Designing a nanobody against a HigB family toxin

The target is a type II toxin-antitoxin system HigB family toxin from a Verrucomicrobiota bacterium: MRIIKEKFLRDSAEQYPKAAKYLAAWVKTVRSAAWRNLTEVRAAYPSADMVQAASKKPVIVFNVCGNTYRLIVAMHFNRQTAYTLRFLTHAEYTKDTWKDEL

The starting binder is a nanobody of 116 residues: EVKLVESGGGLVQPGGSLRLSCAASGSISSFELIGWYRQTPGKQRDLVADIDSDGDIYYGDSVKGRFTISRDNTKNTVYLQMNSLKPEDTAVYYCYGYSGRINEYWGQGTQVTVSS

A model of the two together, with the target as the first chain:
């Protein structure tokens, strides 16, 4: 799958060095993947969860470094494209304000 | 509401050139991704080229080296310069935009026909 705004992940890894190894592996895995649905995503990332944003559109939430961070991604399986939207601490994620922005 | 309007399509001989334009009614700088898809009858839309808000550019393998995407934020317009056109480039070309609010925008399309 193609990753849009991959620089965002490099910037997130600079801001949160604990996540750098996970994000590098995530990029490698997603680039080589041809996922058709959430079930295939969860085969690689069992804790991945689909959440509806305020726009009524689904996003996929990845747990990073256990529950320390969350990576928010819009995946368009028909276009084989992943959009990197947010990288949040657990505290930021649980406030749910990011949903209103999307 | 953002609208995307394509122009510059037409009939051209093999080896010719065309320049497509996509004008946005809203700010083009608000798109995380903007570019071009093309579609032949009975097939899915194929990615031609795009440019993201960081300035990263992607070209499909079949057009790399022949096509050039560019943007002009002052004119609120994205361009596709198509050189060395081939009959295989015959398609409807769509402008496509993706915003950070998970919104996709499609233009109405412009026909490009490459035929002798």
């Amino acid at each position: 799958m193609r990753i849009i705004k991959e620089k965002f992940l490099r910037d997130s890894a600079e801001q949160y060095p604990k996540a750098a190894k996970y994000l590098a592996a995530w990029v490698k895995t997603v680039r080589s993947a041809a996922w058709r649905n959430l079930t295939e995503v969860r085969a690689a990332y069992p804790s991945a969860d689909m959440v509806q944003a305020a726009s009524k559109k689904p996003v996929i939430v990845f747990n990073v470094c256990g529950n320390t961070y969350r990576l928010i991604v819009a995946m368009h399986f028909n276009r084989q494209t992943a959009y990197t939207l947010r990288f949040l601490t657990h505290a930021e994620y649980t406030k749910d304000t990011w949903k209103d922005e999307l | 509401e953002v609208k995307l309007v394509e122009s510059g399509g037409g009939l051209v001989q093999p080896g010719g050139s065309l320049r497509l334009s996509c004008a946005a009614s809203g700010s083009i700088s608000s798109f995380e991704l903007i570019g071009w898809y093309r579609q032949t009858p009975g097939k899915q839309r194929d990615l031609v080229a795009d440019i993201d808000s960081d300035g990263d550019i992607y070209y499909g393998d079949s057009v790399k080296g022949r096509f050039t995407i560019s943007r002009d934020n002052t004119k609120n317009t994205v361009y596709l310069q198509m050189n060395s056109l081939k009959p295989e480039d015959t398609a409807v070309y769509y402008c496509y935009g993706y915003s950070g609010r998970i919104n996709e925008y499609w233009g109405q399309g412009t026909q490009v026909t490459v035929s002798s």

Numbering runs sequentially along each chain, without an antibody scheme. The target site combines basic residues (Arg2, Lys5, Lys57, Arg79) with surfaces for packing (Ile4, His76, Tyr83, Leu85). All structures and changes in binding here are computed, and none is measured.

Does the mutant with glutamate in place of Asp52, in CDR2, retain less affinity than the starting design?

Result: No, it is predicted to hold more, and becomes the working design. Asp52 rests against target Lys5, whereas the longer glutamate forms a salt bridge with target Arg2. That reach may explain the gain, though other contacts shift too: binder Ser53 and Asp54 lose polar bonds to Lys5, while binder Tyr37 and Arg101 gain contacts.

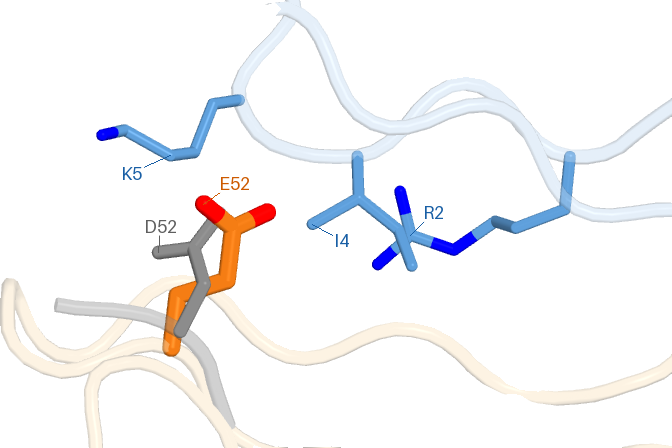
Glutamate in place of Asp52 near target Arg2, Ile4 and Lys5, with the old side chain gray, the new one orange and target residues blue. Dashes in these pictures mark polar contacts in a single prediction; the text follows the consensus of the predictions, so the two can differ.

Is the interaction likely to be reinforced by isoleucine in place of Glu32, in CDR1?

Result: Yes, likely greatly reinforced, and the substitution is kept. Glutamate only grazes target Lys5, while isoleucine lies against both Lys5 and target Tyr83. A nonpolar side chain probably suits the lysine's carbon chain and the tyrosine's ring. Binder Ser53 also regains its hydrogen bond to Lys5.

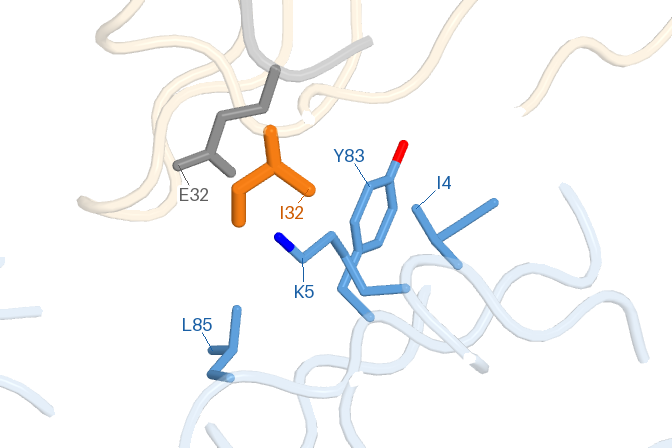
Isoleucine in place of Glu32, with target Ile4, Lys5, Tyr83 and Leu85.

With aspartate in place of Glu104, in CDR3, how well does this nanobody bind?

Result: Probably far less well, so glutamate stays. Both acids form a salt bridge with target Arg79, and the contacts do not explain the loss.

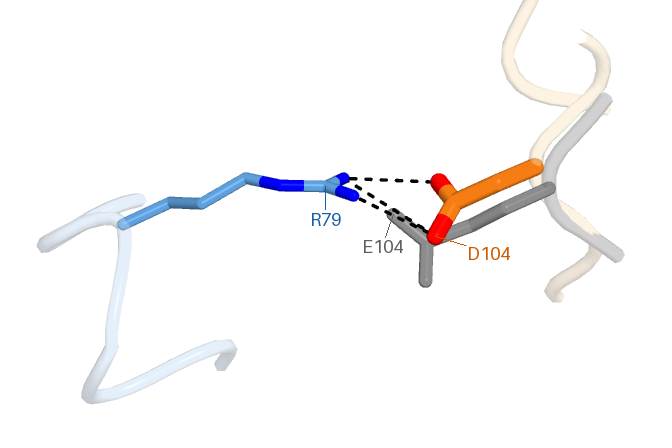
Aspartate in place of Glu104, with target Arg79.

Briefly: what does arginine in place of Glu104 do to binding?

Result: It severely impairs predicted binding and is dropped. The mutant cannot be placed reliably on the target. Putting a positive charge where glutamate pairs with target Arg79 plausibly turns attraction into repulsion.

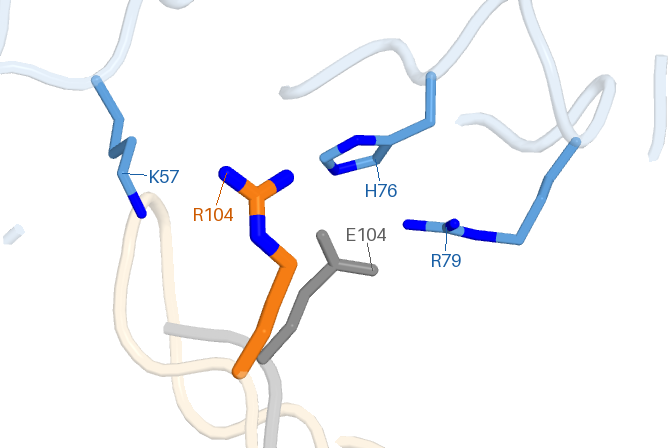
Arginine in place of Glu104, laid onto the earlier design's pose, with target Lys57, His76 and Arg79.

Claim: proline in place of Tyr98, in CDR3, makes a better binder than the working design. Agree or disagree?

Result: Disagree; it is predicted to bind far worse, and tyrosine stays. Tyr98 lies against target His76 and Tyr83 and hydrogen-bonds to His76. The mutant has no dependable modelled arrangement, perhaps because proline removes the aromatic ring and constrains the backbone.

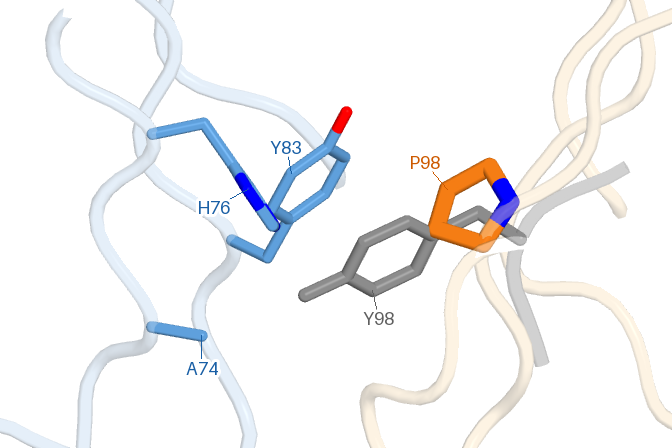
Proline in place of Tyr98, with target Ala74, His76 and Tyr83.

Does the mutant with valine in place of Leu33, in CDR1, and phenylalanine in place of Tyr98 retain less affinity?

Result: No, its predicted affinity is about the same, and the working design stands. Valine keeps leucine's contact with target Ile4 but loses target Tyr83. Phenylalanine preserves the packing against target His76 and Tyr83 without the hydrogen bond. The hydroxyl thus seems dispensable, although new contacts elsewhere may compensate.

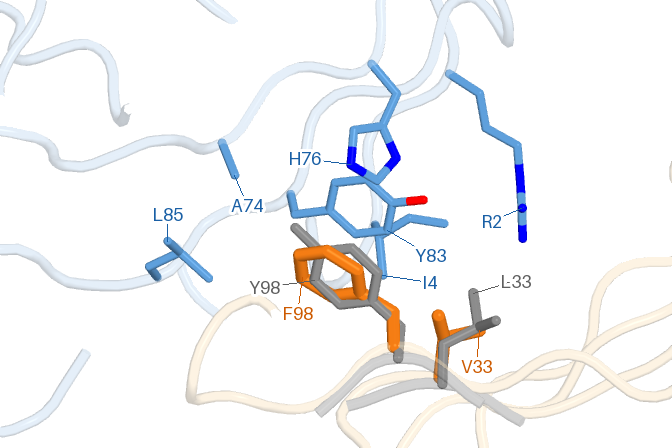
Phenylalanine in place of Tyr98 and valine in place of Leu33, with target Ile4, His76 and Tyr83.

Is the interaction likely to be reinforced by glycine in place of Asp54, in CDR2?

Result: No, likely left as is, and glycine is not adopted. Asp54 only brushes target Lys7, and glycine makes no lasting contact. Binder Tyr37 and Ser53 also lose contacts, apparently at little cost.

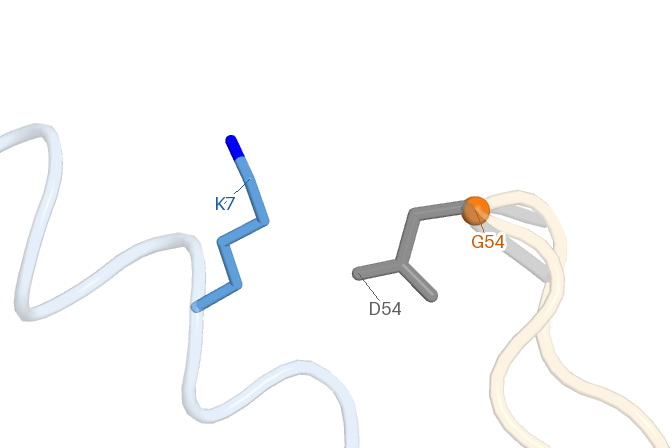
Glycine in place of Asp54, with target Lys7.

With lysine in place of Ser53, in CDR2, and alanine in place of Tyr96, in CDR3, how well does the nanobody bind?

Result: Probably far less well, and neither is kept. Ser53 hydrogen-bonds to target Lys5, and Tyr96 lightly touches target Arg79 and Tyr83. The mutant yields no trustworthy complex. A lysine might repel Lys5, but this pair cannot show which substitution is responsible.

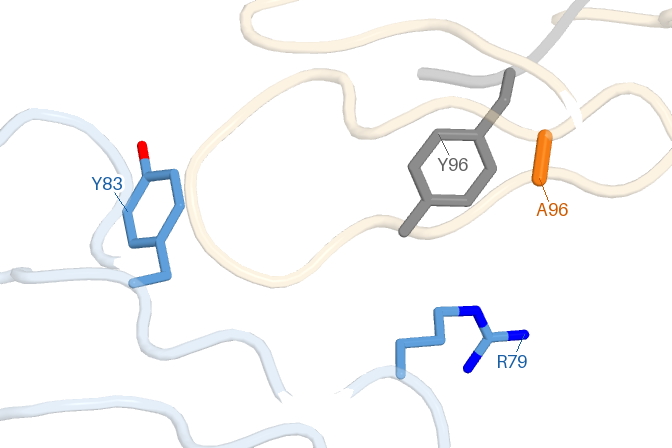
Alanine in place of Tyr96, with target Arg79 and Tyr83.

Briefly: what does alanine in place of Tyr96 do alone?

Result: It sharply impairs predicted binding, again leaving the placement uncertain, so tyrosine stays. This substitution is enough for a large loss, which the light contacts of Tyr96 do not explain. Its ring may support neighboring binder residues.

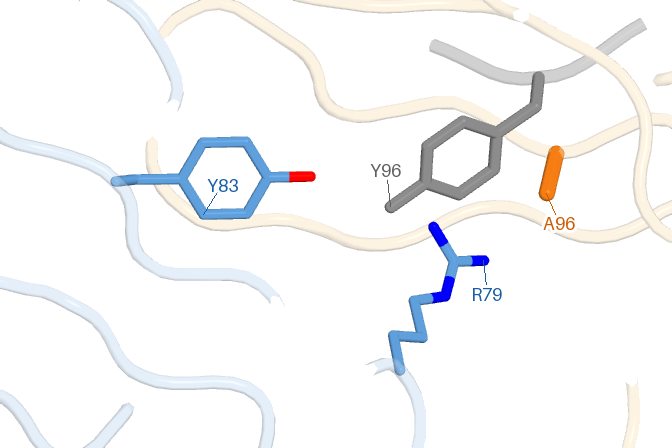
Alanine in place of Tyr96, with target Arg79 and Tyr83.

Claim: tyrosine in place of Leu33, with leucine in place of Asp50 in CDR2, makes a better binder. Agree or disagree?

Result: Disagree; it is expected to bind far worse, and both are discarded. Leu33 sits against target Ile4 and Tyr83, and Asp50 forms a salt bridge with target Arg2. With no reliable structure for the mutant, crowding by tyrosine and loss of the charge pair both remain possible causes.

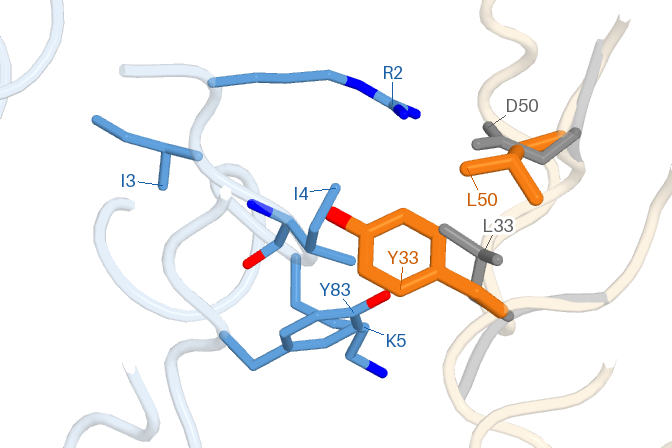
Tyrosine in place of Leu33 and leucine in place of Asp50, laid onto the earlier design's pose, with target Arg2, Ile4 and Tyr83.

Does the mutant with leucine in place of Ile28, in CDR1, retain less affinity?

Result: No, it is predicted to retain about the same, and isoleucine stays. Neither side chain touches the target consistently, which probably explains the indifference.

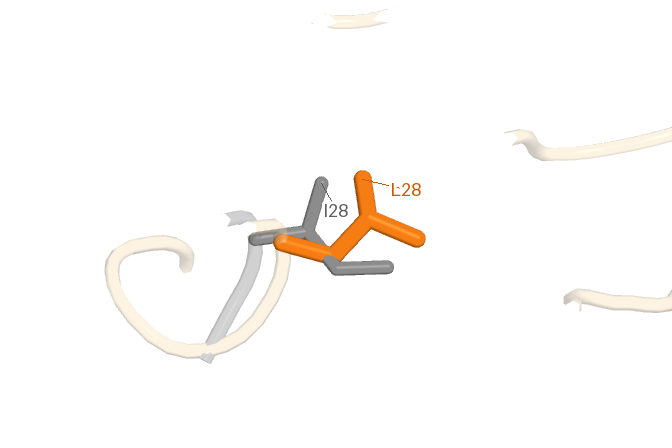
Leucine in place of Ile28, with no target residue close enough to draw.

Is the interaction likely to be reinforced by isoleucine in place of Tyr98?

Result: No, likely badly undermined, so tyrosine remains. Isoleucine still meets target Tyr83 but loses both the packing and the hydrogen bond with target His76. Set beside the phenylalanine mutant, this suggests that the position needs a flat ring reaching His76, and that being hydrophobic is not enough.

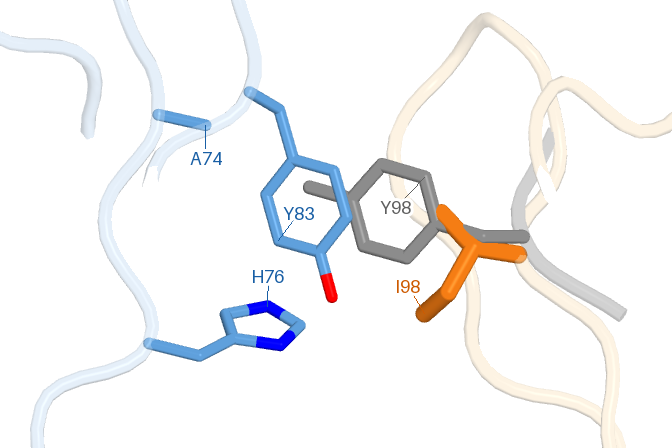
Isoleucine in place of Tyr98, with target Ala74, His76 and Tyr83.

With tyrosine in place of Leu33 and asparagine in place of Tyr58, in CDR2, how well does the nanobody bind?

Result: Probably much less well, and neither is carried forward. Tyr33 keeps target Ile4 but loses target Tyr83, while Asn58, like the tyrosine before it, touches target Arg2. Binder Glu52, which in the working design touches Ile4 and hydrogen-bonds to the backbone of target Lys5, loses both contacts. The bulkier Tyr33 may displace it, though neither substitution is tested alone.

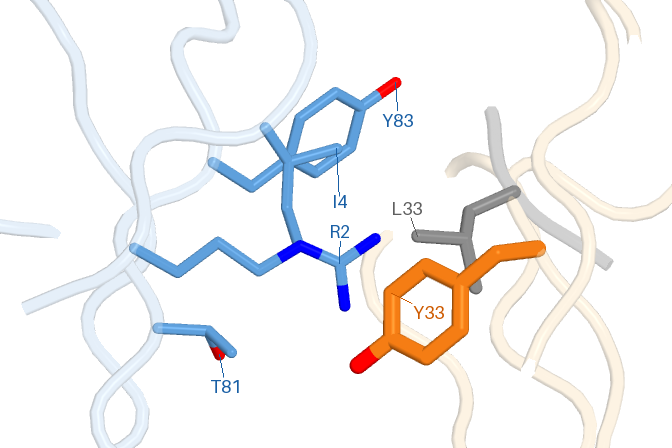
Tyrosine in place of Leu33, with target Arg2, Ile4, Thr81 and Tyr83.

Briefly: what do histidine in place of Tyr58 and serine in place of Tyr98 do to binding?

Result: They greatly impair predicted binding and are set aside. His58 maintains the contact with target Arg2, while Ser98 touches target Tyr83 but no longer target His76. This fits a need for an aromatic ring at position 98, although histidine may share the blame.

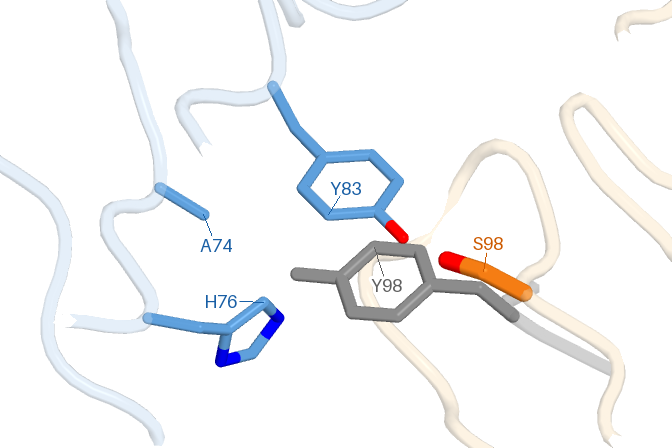
Serine in place of Tyr98, with target Ala74, His76 and Tyr83.

Claim: asparagine in place of Gly100 and leucine in place of Ile102, both in CDR3, make a better binder. Agree or disagree?

Result: Agree, it is predicted to bind better, and both join the working design. Asn100, like glycine, only skims target Glu101 and Leu102. The binder's new leucine keeps isoleucine's packing against target Lys57 and Leu85 and adds target Leu102, but lacks the backbone hydrogen bond to Lys57. A better nonpolar fit may be the reason, though the credit belongs to the pair.

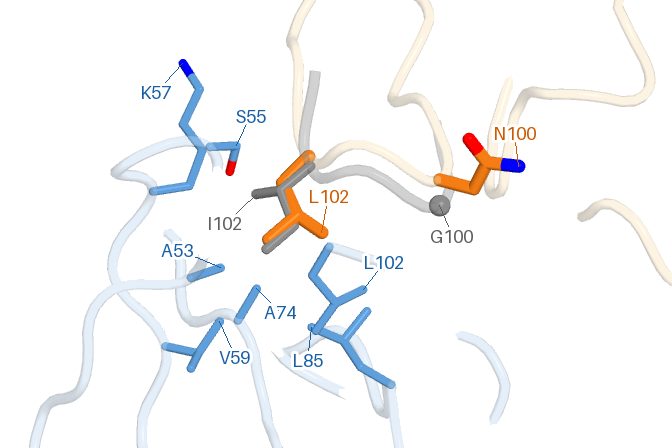
Leucine in place of Ile102 and asparagine in place of Gly100, with target Lys57, Leu85 and Leu102.

Does the mutant with aspartate in place of Glu104 retain less affinity than this working design?

Result: No, its predicted affinity is about the same, and glutamate stays. Aspartate keeps the salt bridge with target Arg79 but loses glutamate's contact with target His76. The contacts do not explain why the earlier large penalty is absent; the effect may depend on the surrounding loop.

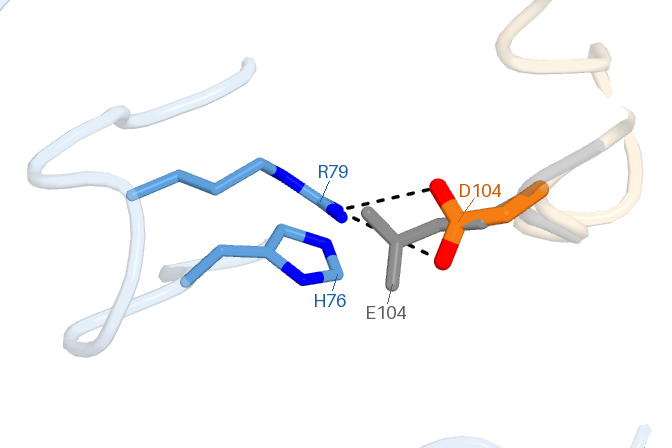
Aspartate in place of Glu104, with target His76 and Arg79.

The best design carries Ile32, Glu52, Asn100 and Leu102, has a confidently modelled interface, and is predicted to bind far better than the start: EVKLVESGGGLVQPGGSLRLSCAASGSISSFILIGWYRQTPGKQRDLVADIESDGDIYYGDSVKGRFTISRDNTKNTVYLQMNSLKPEDTAVYYCYGYSNRLNEYWGQGTQVTVSS

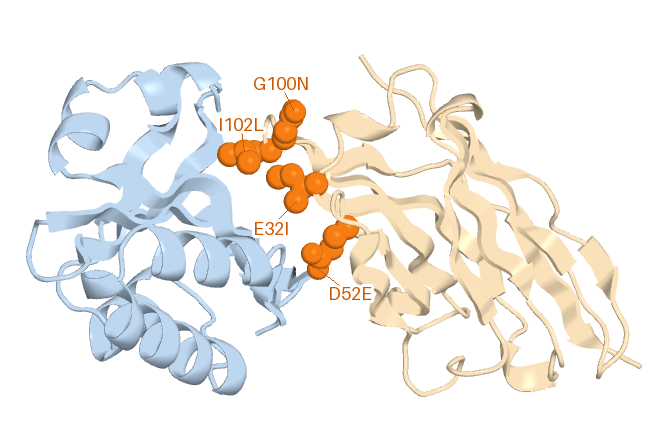
The final complex, with the target pale blue, the binder pale orange and side chains that differ from the start as orange spheres.

For this target, the predictions favor aliphatic side chains at binder positions 32 and 33 against target Tyr83, and leucine at 102, tested alongside Asn100, against target Lys57, Leu85 and Leu102. They favor an aromatic ring at 98 spanning target His76 and Tyr83, and tyrosine at 96 beside target Arg79. Around this packing they favor binder acids: Asp50 paired with target Arg2, Glu52 reaching target Ile4 and the Lys5 backbone, and an acid at 104 for target Arg79, with glutamate the safer choice.

They argue against a positive charge at 104, alanine at 96 and nonaromatic residues at 98. Tyrosine at 33 and loss of the acid at 50 also look risky, though that evidence comes only from paired substitutions.